The target was the valyl-tRNA synthetase tRNA-binding arm domain-containing protein from the Terrabacteria group.

Target sequence: MLFMDRAELERELDRLKEELEDIKLERYFMLEKTSIHVPGHLRNKYDKEIGKIENRIEKVETELSLLL

Starting antibody Fv, numbered sequentially along each chain: VH: EVQLVESGGGLVQPGGSLRLSCAASGFTKPLRYMHWVRQAPGKGLEWVAYIDTRFDDTSYADSVKGRFTISADTSKNTAYLQMNSLRAEDTAVYYCARMEFRPDSPAIMPYWGQGTLVTVSS VL: DIQMTQSPSSLSASVGDRVTITCRASQSTNNDVAWYQQKPGKAPKLLIYSDSILESGVPSRFSGSRSGTDFTLTISSLQPEDFATYYCQQQDPFLWTFGQGTKVEIK

Backbone model:
Amino acid sequence: MLFMDRAELERELDRLKEELEDIKLERYFMLEKTSIHVPGHLRNKYDKEIGKIENRIEKVETELSLLL
Amino acid sequence: EVQLVESGGGLVQPGGSLRLSCAASGFTKPLRYMHWVRQAPGKGLEWVAYIDTRFDDTSYADSVKGRFTISADTSKNTAYLQMNSLRAEDTAVYYCARMEFRPDSPAIMPYWGQGTLVTVSS
Amino acid sequence: DIQMTQSPSSLSASVGDRVTITCRASQSTNNDVAWYQQKPGKAPKLLIYSDSILESGVPSRFSGSRSGTDFTLTISSLQPEDFATYYCQQQDPFLWTFGQGTKVEIK
């Protein structure tokens, strides 16, 4: 019995890729397209969160490859 | 269909407190950016507060700093505005608005609730 | 801080008129402007974002443009449902100020 089946993993992967695209867009506008100085710790918060999403994507892709 | 519903408005005396809620439904993406915007009778729109639920970051208009607190419960898709030490000038319709980013557009508010009235009167 | 000043604060017009509303930034900015329509007792409705892009479902009689620090909303032929108050907003993720509004009334 699989922990998540292929269809569940594929939906999760799609959701994570969409979330990654969204957070990269948000990061761009929050850090690069503003009239005020942005605190450096906000950059670190975005970079850390993006890394978490990328790591989860890698894990899901690995799980999908093991089901083949 | 997407929907934002404010609640918790009412009549309160100066110095009193109210807690507003903004419940979101029908959205396919998690709650990220929520604003409170108020409008005094016959007046324009005034931004009040903002929360970024990804980092739990908040910001407030100078007129409400220290008195109002914005928060969110992402598991319930709900934002809150705790209003303390209320004053007559806080009398307004309070809207919640969901901010969205698009590929070529930051900081737009395409989704608004219908508002909840707060009246601060002796 | 960047202030957004709308003009006129109100105007009277007839159905079919061309209406122009201006929003001026107090200083130069790279940020675009959004426009909202609000009818009495209703929440604001997004009309235009990024200076000139119409939100889905907004009639083509609405248009937006920019010249320097002046941002303009135009209604090419005013309809009965267009009598409302219009607000501009600078699209900056940290400066969420609205213009003071322009009320469009029946002449």
């Amino acid at each position: 019995m699989l922990f998540m089946d292929r269809a569940e993993l594929e939906r999760e992967l799609d959701r994570l890729k969409e979330e990654l695209e969204d957070i990269k867009l948000e990061r761009y506008f929050m850090l690069e397209k503003t009239s005020i100085h942005v605190p450096g710790h906000l950059r670190n918060k975005y970079d850390k969160e993006i890394g978490k999403i990328e790591n989860r994507i890698e894990k899901v892709e690995t799980e999908l490859s093991l089901l083949l | 269909e997407v929907q934002l519903v404010e609640s918790g408005g009412g009549l309160v005396q100066p110095g009193g407190s109210l807690r507003l809620s903004c419940a979101a439904s029908g959205f396919t993406k998690p709650l990220r950016y929520m604003h409170w915007v108020r409008q005094a009778p016959g007046k324009g729109l005034e931004w009040v507060a903002y929360i970024d639920t990804r980092f739990d970051d908040t910001s407030y208009a100078d007129s409400v700093k220290g008195r109002f607190t914005i928060s969110a419960d992402t598991s319930k898709n709900t934002a809150y505005l705790q209003m303390n030490s209320l004053r007559a000038e806080d009398t307004a319709v309070y809207y919640c608005a969901r901010m969205e980013f698009r590929p070529d557009s930051p900081a737009i508010m395409p989704y608004w609730g219908q508002g909840t009235l707060v009246t601060v009167s002796s | 801080d960047i202030q957004m000043t709308q003009s006129p604060s109100s105007l009277s017009a007839s159905v079919g008129d061309r209406v122009t509303i201006t929003c001026r930034a107090s200083q130069s900015t790279n940020n675009d402007v959004a426009w909202y329509q609000q009818k009495p007792g209703k929440a604001p409705k997004l009309l235009i974002y990024s200076d000139s892009i119409l939100e889905s479902g907004v009639p083509s009689r609405f248009s937006g443009s920019r010249s320097g620090t002046d941002f303009t909303l135009t209604i090419s032929s005013l309809q009965p449902e267009d009598f409302a108050t219009y607000y501009c907003q600078q699209q900056d993720p940290f400066l969420w100020t609205f213009g003071q509004g322009t009320k469009v009334e029946i002449k």

All structures and binding outcomes described here came from computational prediction, not from measurement.

The first step combined heavy-chain S105V in CDR-H3 with light-chain F94Y in CDR-L3, and predicted affinity stayed about level. Valine, like serine, only grazed target Phe29. Light-chain Phe94 had packed against target Met30, Thr34, Ile36 and Leu42. Tyrosine traded Leu42 for Val38 and added a hydrogen bond to the Met30 backbone. Elsewhere, heavy-chain Lys29 lost its salt bridge to target Glu18, perhaps offsetting that gain. The starting design remained the running best.

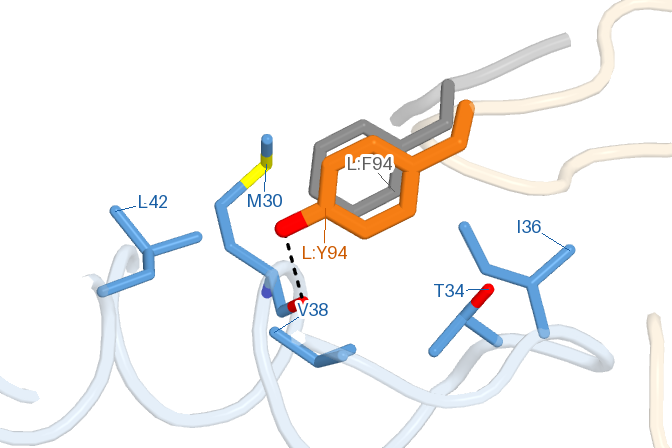
Light-chain F94Y, with the old side chain in gray, the new one in orange, and target Met30, Thr34, Ile36, Val38 and Leu42 in blue. Here and below, any dashes link polar atoms that lie close in one sampled model; the discussion ignores those that don't recur across predictions.

Step two paired light-chain F94Y with heavy-chain D52N and P106T, and the modelled interaction got stronger. In CDR-H2, Asp52 had merely brushed target Tyr46, whereas Asn52 hydrogen-bonded to target Glu26. Removing a negative charge near that glutamate plausibly helped. In CDR-H3, Thr106 exchanged proline's packing on target Phe29 for a hydrogen bond to Lys33, and neighboring Ser105 engaged target Leu25. Light-chain Tyr94 packed only against target Ile36 here. No replacement could be credited alone, and all three were carried forward.

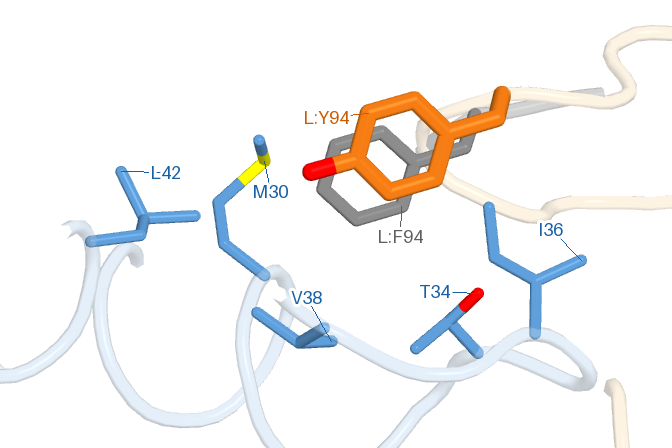
Light-chain F94Y beside target Met30, Thr34, Ile36, Val38 and Leu42.

With heavy-chain P103R and I108E and light-chain N31A, the third step scored alongside the running best. Arg103 in CDR-H3 only skimmed target Glu21 and Leu25, and position 108 had no lasting contact in either form. In CDR-L1, alanine reduced an already faint contact with the target's Lys33–Ser35 stretch. Light-chain Thr29 and Asn30 gained hydrogen bonds to target Ser35 while CDR-H3 lost two, so the changes may have cancelled. Nothing was kept.

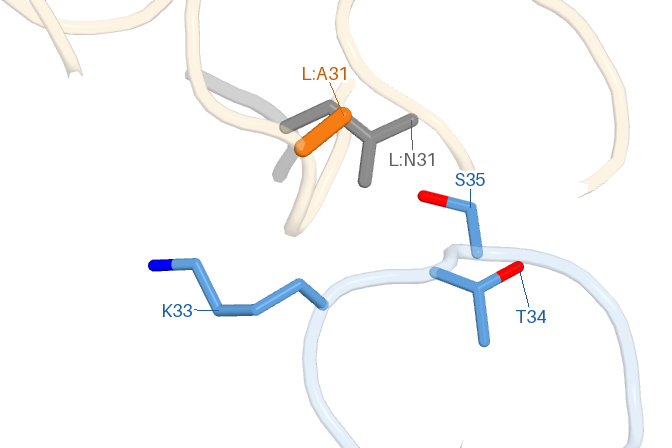
Light-chain N31A next to target Lys33, Thr34 and Ser35.

Step four introduced heavy-chain K29N, S105D and T106N, and predicted affinity decreased. Lys29 in CDR-H1 had formed salt bridges with target Glu18 and Asp22, which the shorter, neutral asparagine could not do. Asp105 still packed on target Tyr28 but lost serine's packing and backbone hydrogen bond at Leu25. Asn106 gave up the hydrogen bond to target Lys33. Each replacement removed polar contacts, so any of them could have contributed, and the set was dropped.

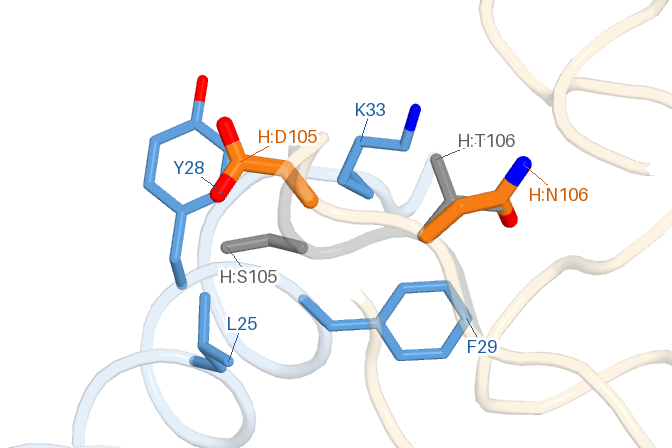
Heavy-chain S105D and T106N with target Leu25, Tyr28, Phe29 and Lys33.

The fifth step made heavy-chain K29Y and R54L together with light-chain P93I, and it scored far below the running best. Tyr29 packed on target Glu19 and Asp22 and hydrogen-bonded to the latter, but offered no charge. Arg54 in CDR-H2 had paired with target Glu19 and Glu26 and packed on Ile23, whereas leucine lay against Glu49 instead. Light-chain Ile93 retained target Phe29 and Met30 but lost Thr34. Stripping two positive charges from beside an acidic helix was a likely cost, and the design was set aside.

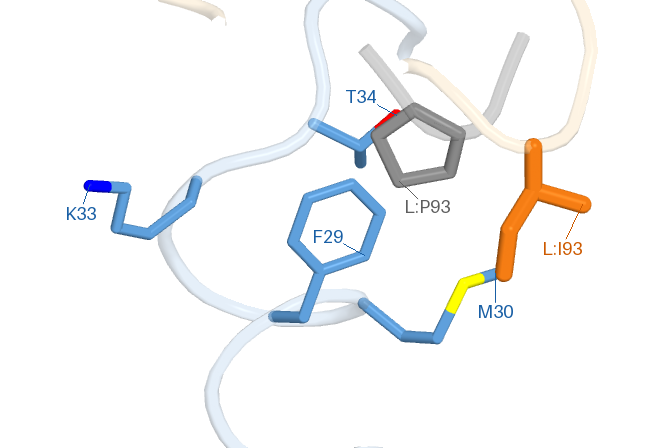
Light-chain P93I near target Phe29, Met30, Lys33 and Thr34.

In step six, heavy-chain Y33I, P103R and M109K increased predicted affinity. In CDR-H1, Tyr33 had hydrogen-bonded to and packed on target Glu26, while isoleucine settled against Met30, a good hydrophobic match. Pro103 had hardly reached target Leu25. This time Arg103 formed salt bridges with target Glu18 and Asp22 and packed along Glu21 and Leu25, although heavy-chain Lys29 let go of Glu18. Lys109, like methionine, made no stable contact. Since P103R had brought no gain in step three, its value may have depended on the accompanying replacements. This design became the running best.

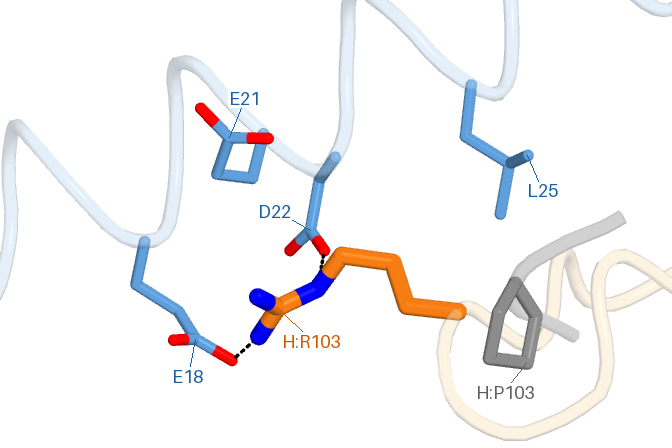
Heavy-chain P103R with target Glu18, Glu21, Asp22 and Leu25.

The modelled interaction weakened in step seven, which carried heavy-chain I33T and R54Q and light-chain Q90M. The smaller, more polar Thr33 lost isoleucine's packing on target Met30. Gln54 gave up target Ile23 and the Glu26 salt bridge, although heavy-chain Arg32 picked up that glutamate. Light-chain position 90 only grazed target Ser35 before and after. The heavy-chain losses seemed the likelier cause, and none of the three was retained.

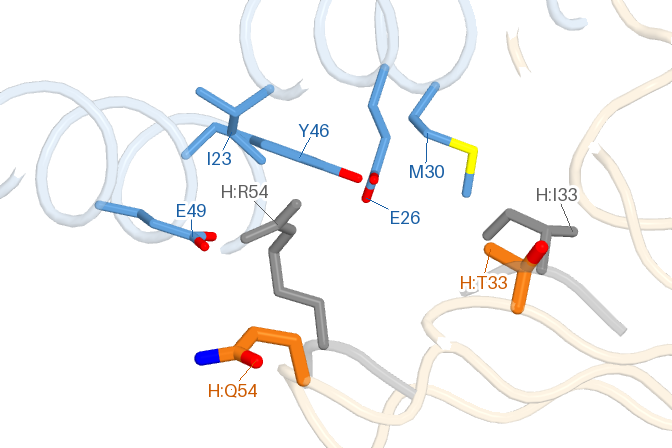
Heavy-chain R54Q and I33T with target Ile23, Glu26, Met30, Tyr46 and Glu49.

Step eight tried heavy-chain R54K and F101L with light-chain Y94L, and predicted affinity fell sharply. Despite keeping the charge, Lys54 left target Ile23 and Glu26 for Glu49. Phe101 in CDR-H3 had covered target Leu25, Glu26, Phe29 and Met30, and leucine missed Met30. In the running best, light-chain Tyr94 hydrogen-bonded to the target Met30 backbone and packed on Met30, Thr34, Ile36, Val38 and Leu42. Leu94 kept only the Met30 and Ile36 packing. Losing two rings probably left this largely hydrophobic surface poorly covered, and the running best stood.

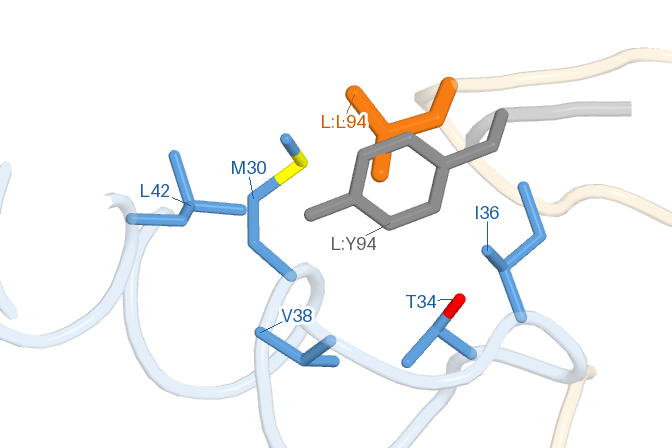
Light-chain Y94L against target Met30, Thr34, Ile36, Val38 and Leu42.

Heavy-chain R102L and T106Y and light-chain Y94R, the ninth step, left the modelled interaction about as strong as before. Position 102 stayed at the fringe of target Leu25, while Tyr106 turned threonine's faint contacts into packing on target Leu25 and Tyr28. Arg94 covered less than tyrosine, but it packed on target Met30 and Ile36 and hydrogen-bonded to the His37 backbone. A long side chain with a polar tip may therefore substitute there, unless Tyr106 masked a loss. These replacements were not adopted.

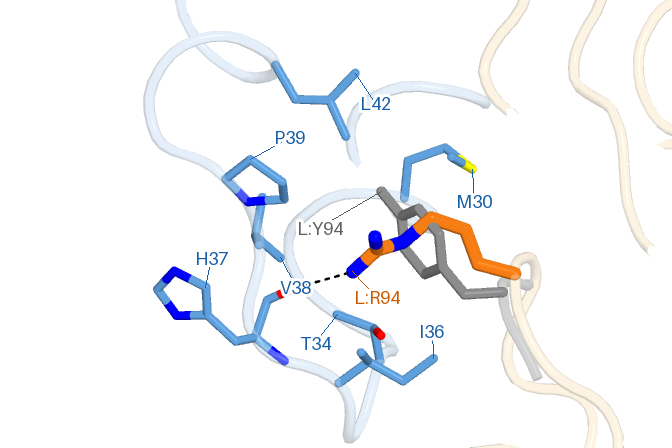
Light-chain Y94R with target Met30, Thr34, Ile36, His37, Val38, Pro39 and Leu42.

Step ten, heavy-chain Y50N with light-chain D92Y, scored below the running best. Tyr50 in CDR-H2 had packed on target Met30, and asparagine lost that contact. Asp92 in CDR-L3 had hydrogen-bonded to target Thr34 and to both the side chain and backbone of Ser35. Tyr92 instead packed on target Met30, Thr34 and Ile36 and bonded to the Met30 backbone, while light-chain Tyr94 lost its own bond there. The new ring may thus have competed with its neighbor while sacrificing a well-matched polar network. Both replacements were discarded.

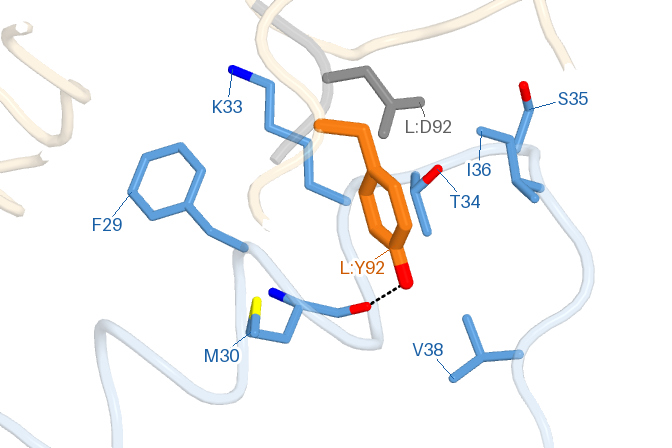
Light-chain D92Y with target Phe29, Met30, Lys33, Thr34, Ser35, Ile36 and Val38.

Predicted affinity decreased in step eleven, with heavy-chain F101W and light-chain D32G and Y94L. Trp101 retained target Leu25, Glu26 and Phe29 but missed Met30, so the larger ring added no coverage. Glycine in CDR-L1 removed the salt bridge from Asp32 to target Lys33. Leu94 held only target Met30, again lacking tyrosine's reach and hydrogen bond. The cost could not be apportioned among them, and the running best was unchanged.

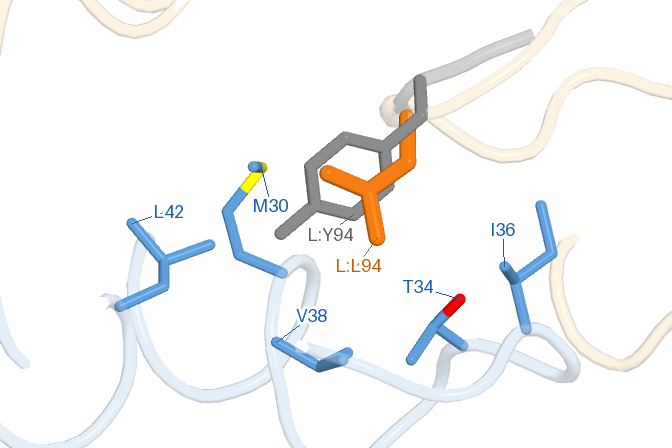
Light-chain Y94L alongside target Met30, Thr34, Ile36, Val38 and Leu42.

The twelfth step brought heavy-chain R54L and R103Q and light-chain N31L, with no clear change in predicted affinity. Leu54 again left target Ile23 and Glu26 for Glu49, and heavy-chain Arg32 took up Glu26. Gln103 lost both salt bridges but kept packing on target Glu21 and Leu25 and bonded to the Glu21 backbone. Leu31 traded a hydrogen bond to the target Thr34 backbone for added packing on Lys33. Neither arginine appeared indispensable, although the contacts did not fully explain this tolerance. The set was not kept.

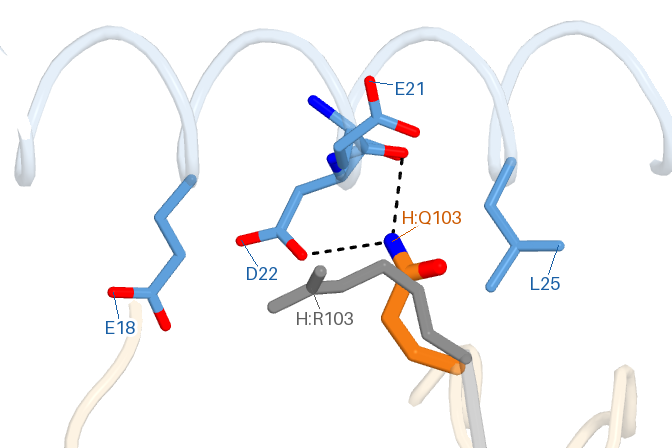
Heavy-chain R103Q near target Glu18, Glu21, Asp22 and Leu25.

Step thirteen combined heavy-chain M99D with light-chain N31A and scored above the running best. Position 99 in CDR-H3 had no persistent target contact as either residue. Ala31 gave up asparagine's packing and backbone hydrogen bond at target Thr34. Elsewhere, heavy-chain Lys29 regained target Glu18, and light-chain Asn30 packed on target Lys33. The replaced residues' own contacts did not explain the gain, which may have come from a shift in loop placement. Both replacements were carried forward.

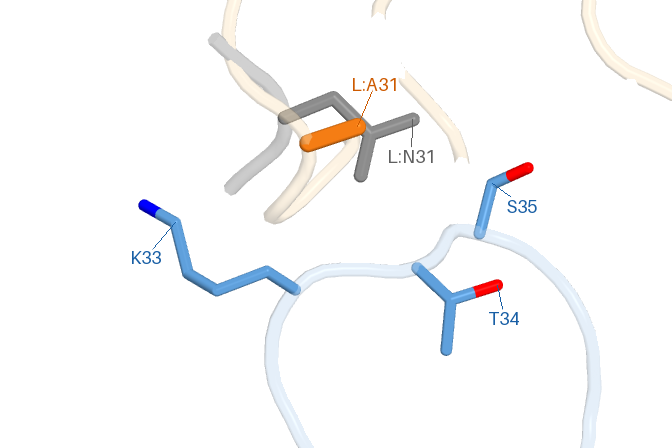
Light-chain N31A beside target Lys33, Thr34 and Ser35.

Heavy-chain F101D and light-chain D32S made the modelled interaction weaker in step fourteen. Asp101 still touched target Leu25 and Phe29 and bonded to the Glu26 backbone, but it put a negative charge where a ring had packed on that glutamate. Ser32 could not maintain the salt bridge to target Lys33, and heavy-chain Lys29 lost target Glu18. Poorer charge matching was a plausible cause, and the pair was dropped.

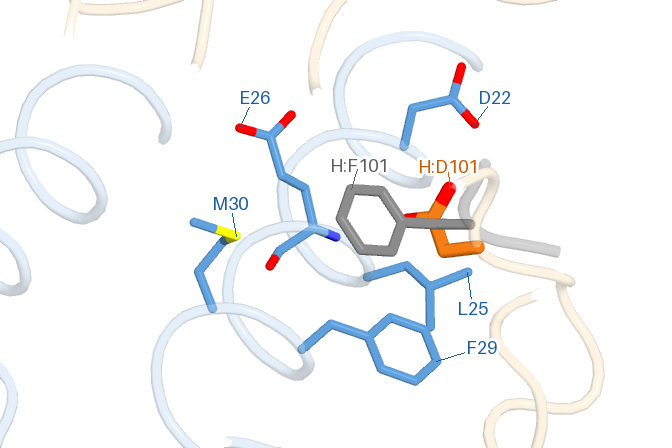
Heavy-chain F101D with target Asp22, Leu25, Glu26, Phe29 and Met30.

Step fifteen applied heavy-chain Y50E, F101V and R102A, and it scored below the running best. Glu50 lost the packing on target Met30. Val101 touched target Asp22 and Leu25 but no longer Glu26 or Phe29, and Ala102 lost a marginal contact with Leu25. Heavy-chain Arg103 also stopped packing on target Glu21 and Leu25. Removing two aromatic side chains probably thinned the packing along the helix, and nothing was retained.

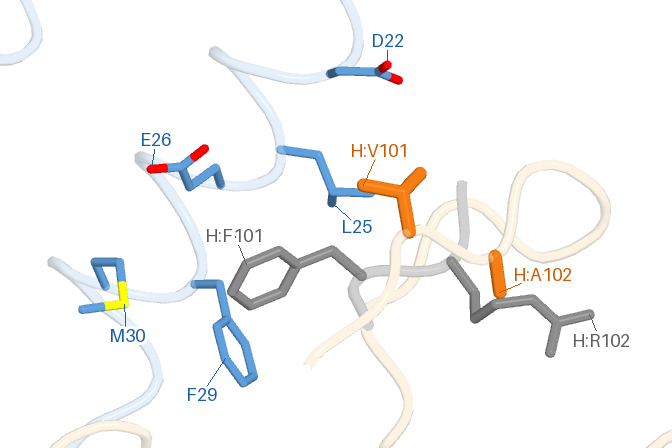
Heavy-chain F101V and R102A with target Asp22, Leu25, Glu26, Phe29 and Met30.

The best design overall came from step thirteen. It carried heavy-chain Y33I, D52N, M99D, P103R, P106T and M109K and light-chain N31A and F94Y, and it scored far above the start, with a confidently predicted interface.

Final sequence: VH: EVQLVESGGGLVQPGGSLRLSCAASGFTKPLRIMHWVRQAPGKGLEWVAYINTRFDDTSYADSVKGRFTISADTSKNTAYLQMNSLRAEDTAVYYCARDEFRRDSTAIKPYWGQGTLVTVSS VL: DIQMTQSPSSLSASVGDRVTITCRASQSTNADVAWYQQKPGKAPKLLIYSDSILESGVPSRFSGSRSGTDFTLTISSLQPEDFATYYCQQQDPYLWTFGQGTKVEIK

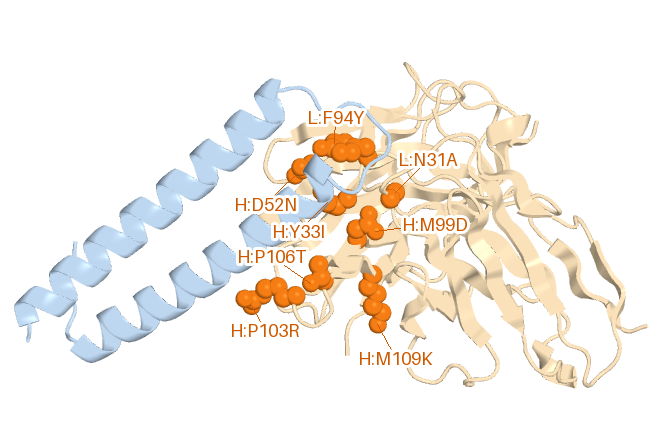
The final complex, with the target in pale blue, the binder in pale orange and the side chains that differ from the start as orange spheres.

Because replacements were always made in groups, the lessons for single positions remained inferences. The predictions favored hydrophobic cover over the target's helix, with heavy-chain Phe101 on Leu25, Glu26 and Phe29, and heavy-chain Ile33 and Tyr50 on Met30. Light-chain position 94 suited a long side chain able to both pack and hydrogen-bond, with tyrosine spanning target Met30 to Leu42. Heavy-chain Phe55, never varied, covered target Lys45, Tyr46 and Glu49.

Around this core, the predictions favored complementary charges and hydrogen bonds. Heavy-chain Lys29 and Arg103 met target Glu18 and Asp22, and heavy-chain Arg54 met Glu26, although both arginines could be exchanged in one combination. Neutral heavy-chain Asn52 bonded to target Tyr46. On the target's loop, light-chain Asp32 paired with Lys33, and light-chain Asp92 bonded to Thr34 and Ser35.

The changes to avoid were those seen only in designs with lower predicted affinity: removing the charge at heavy-chain 29 or light-chain 32, making heavy-chain 33 or 50 smaller and polar, replacing heavy-chain Phe101 even with a larger ring, and putting tyrosine at light-chain 92 or leucine at light-chain 94.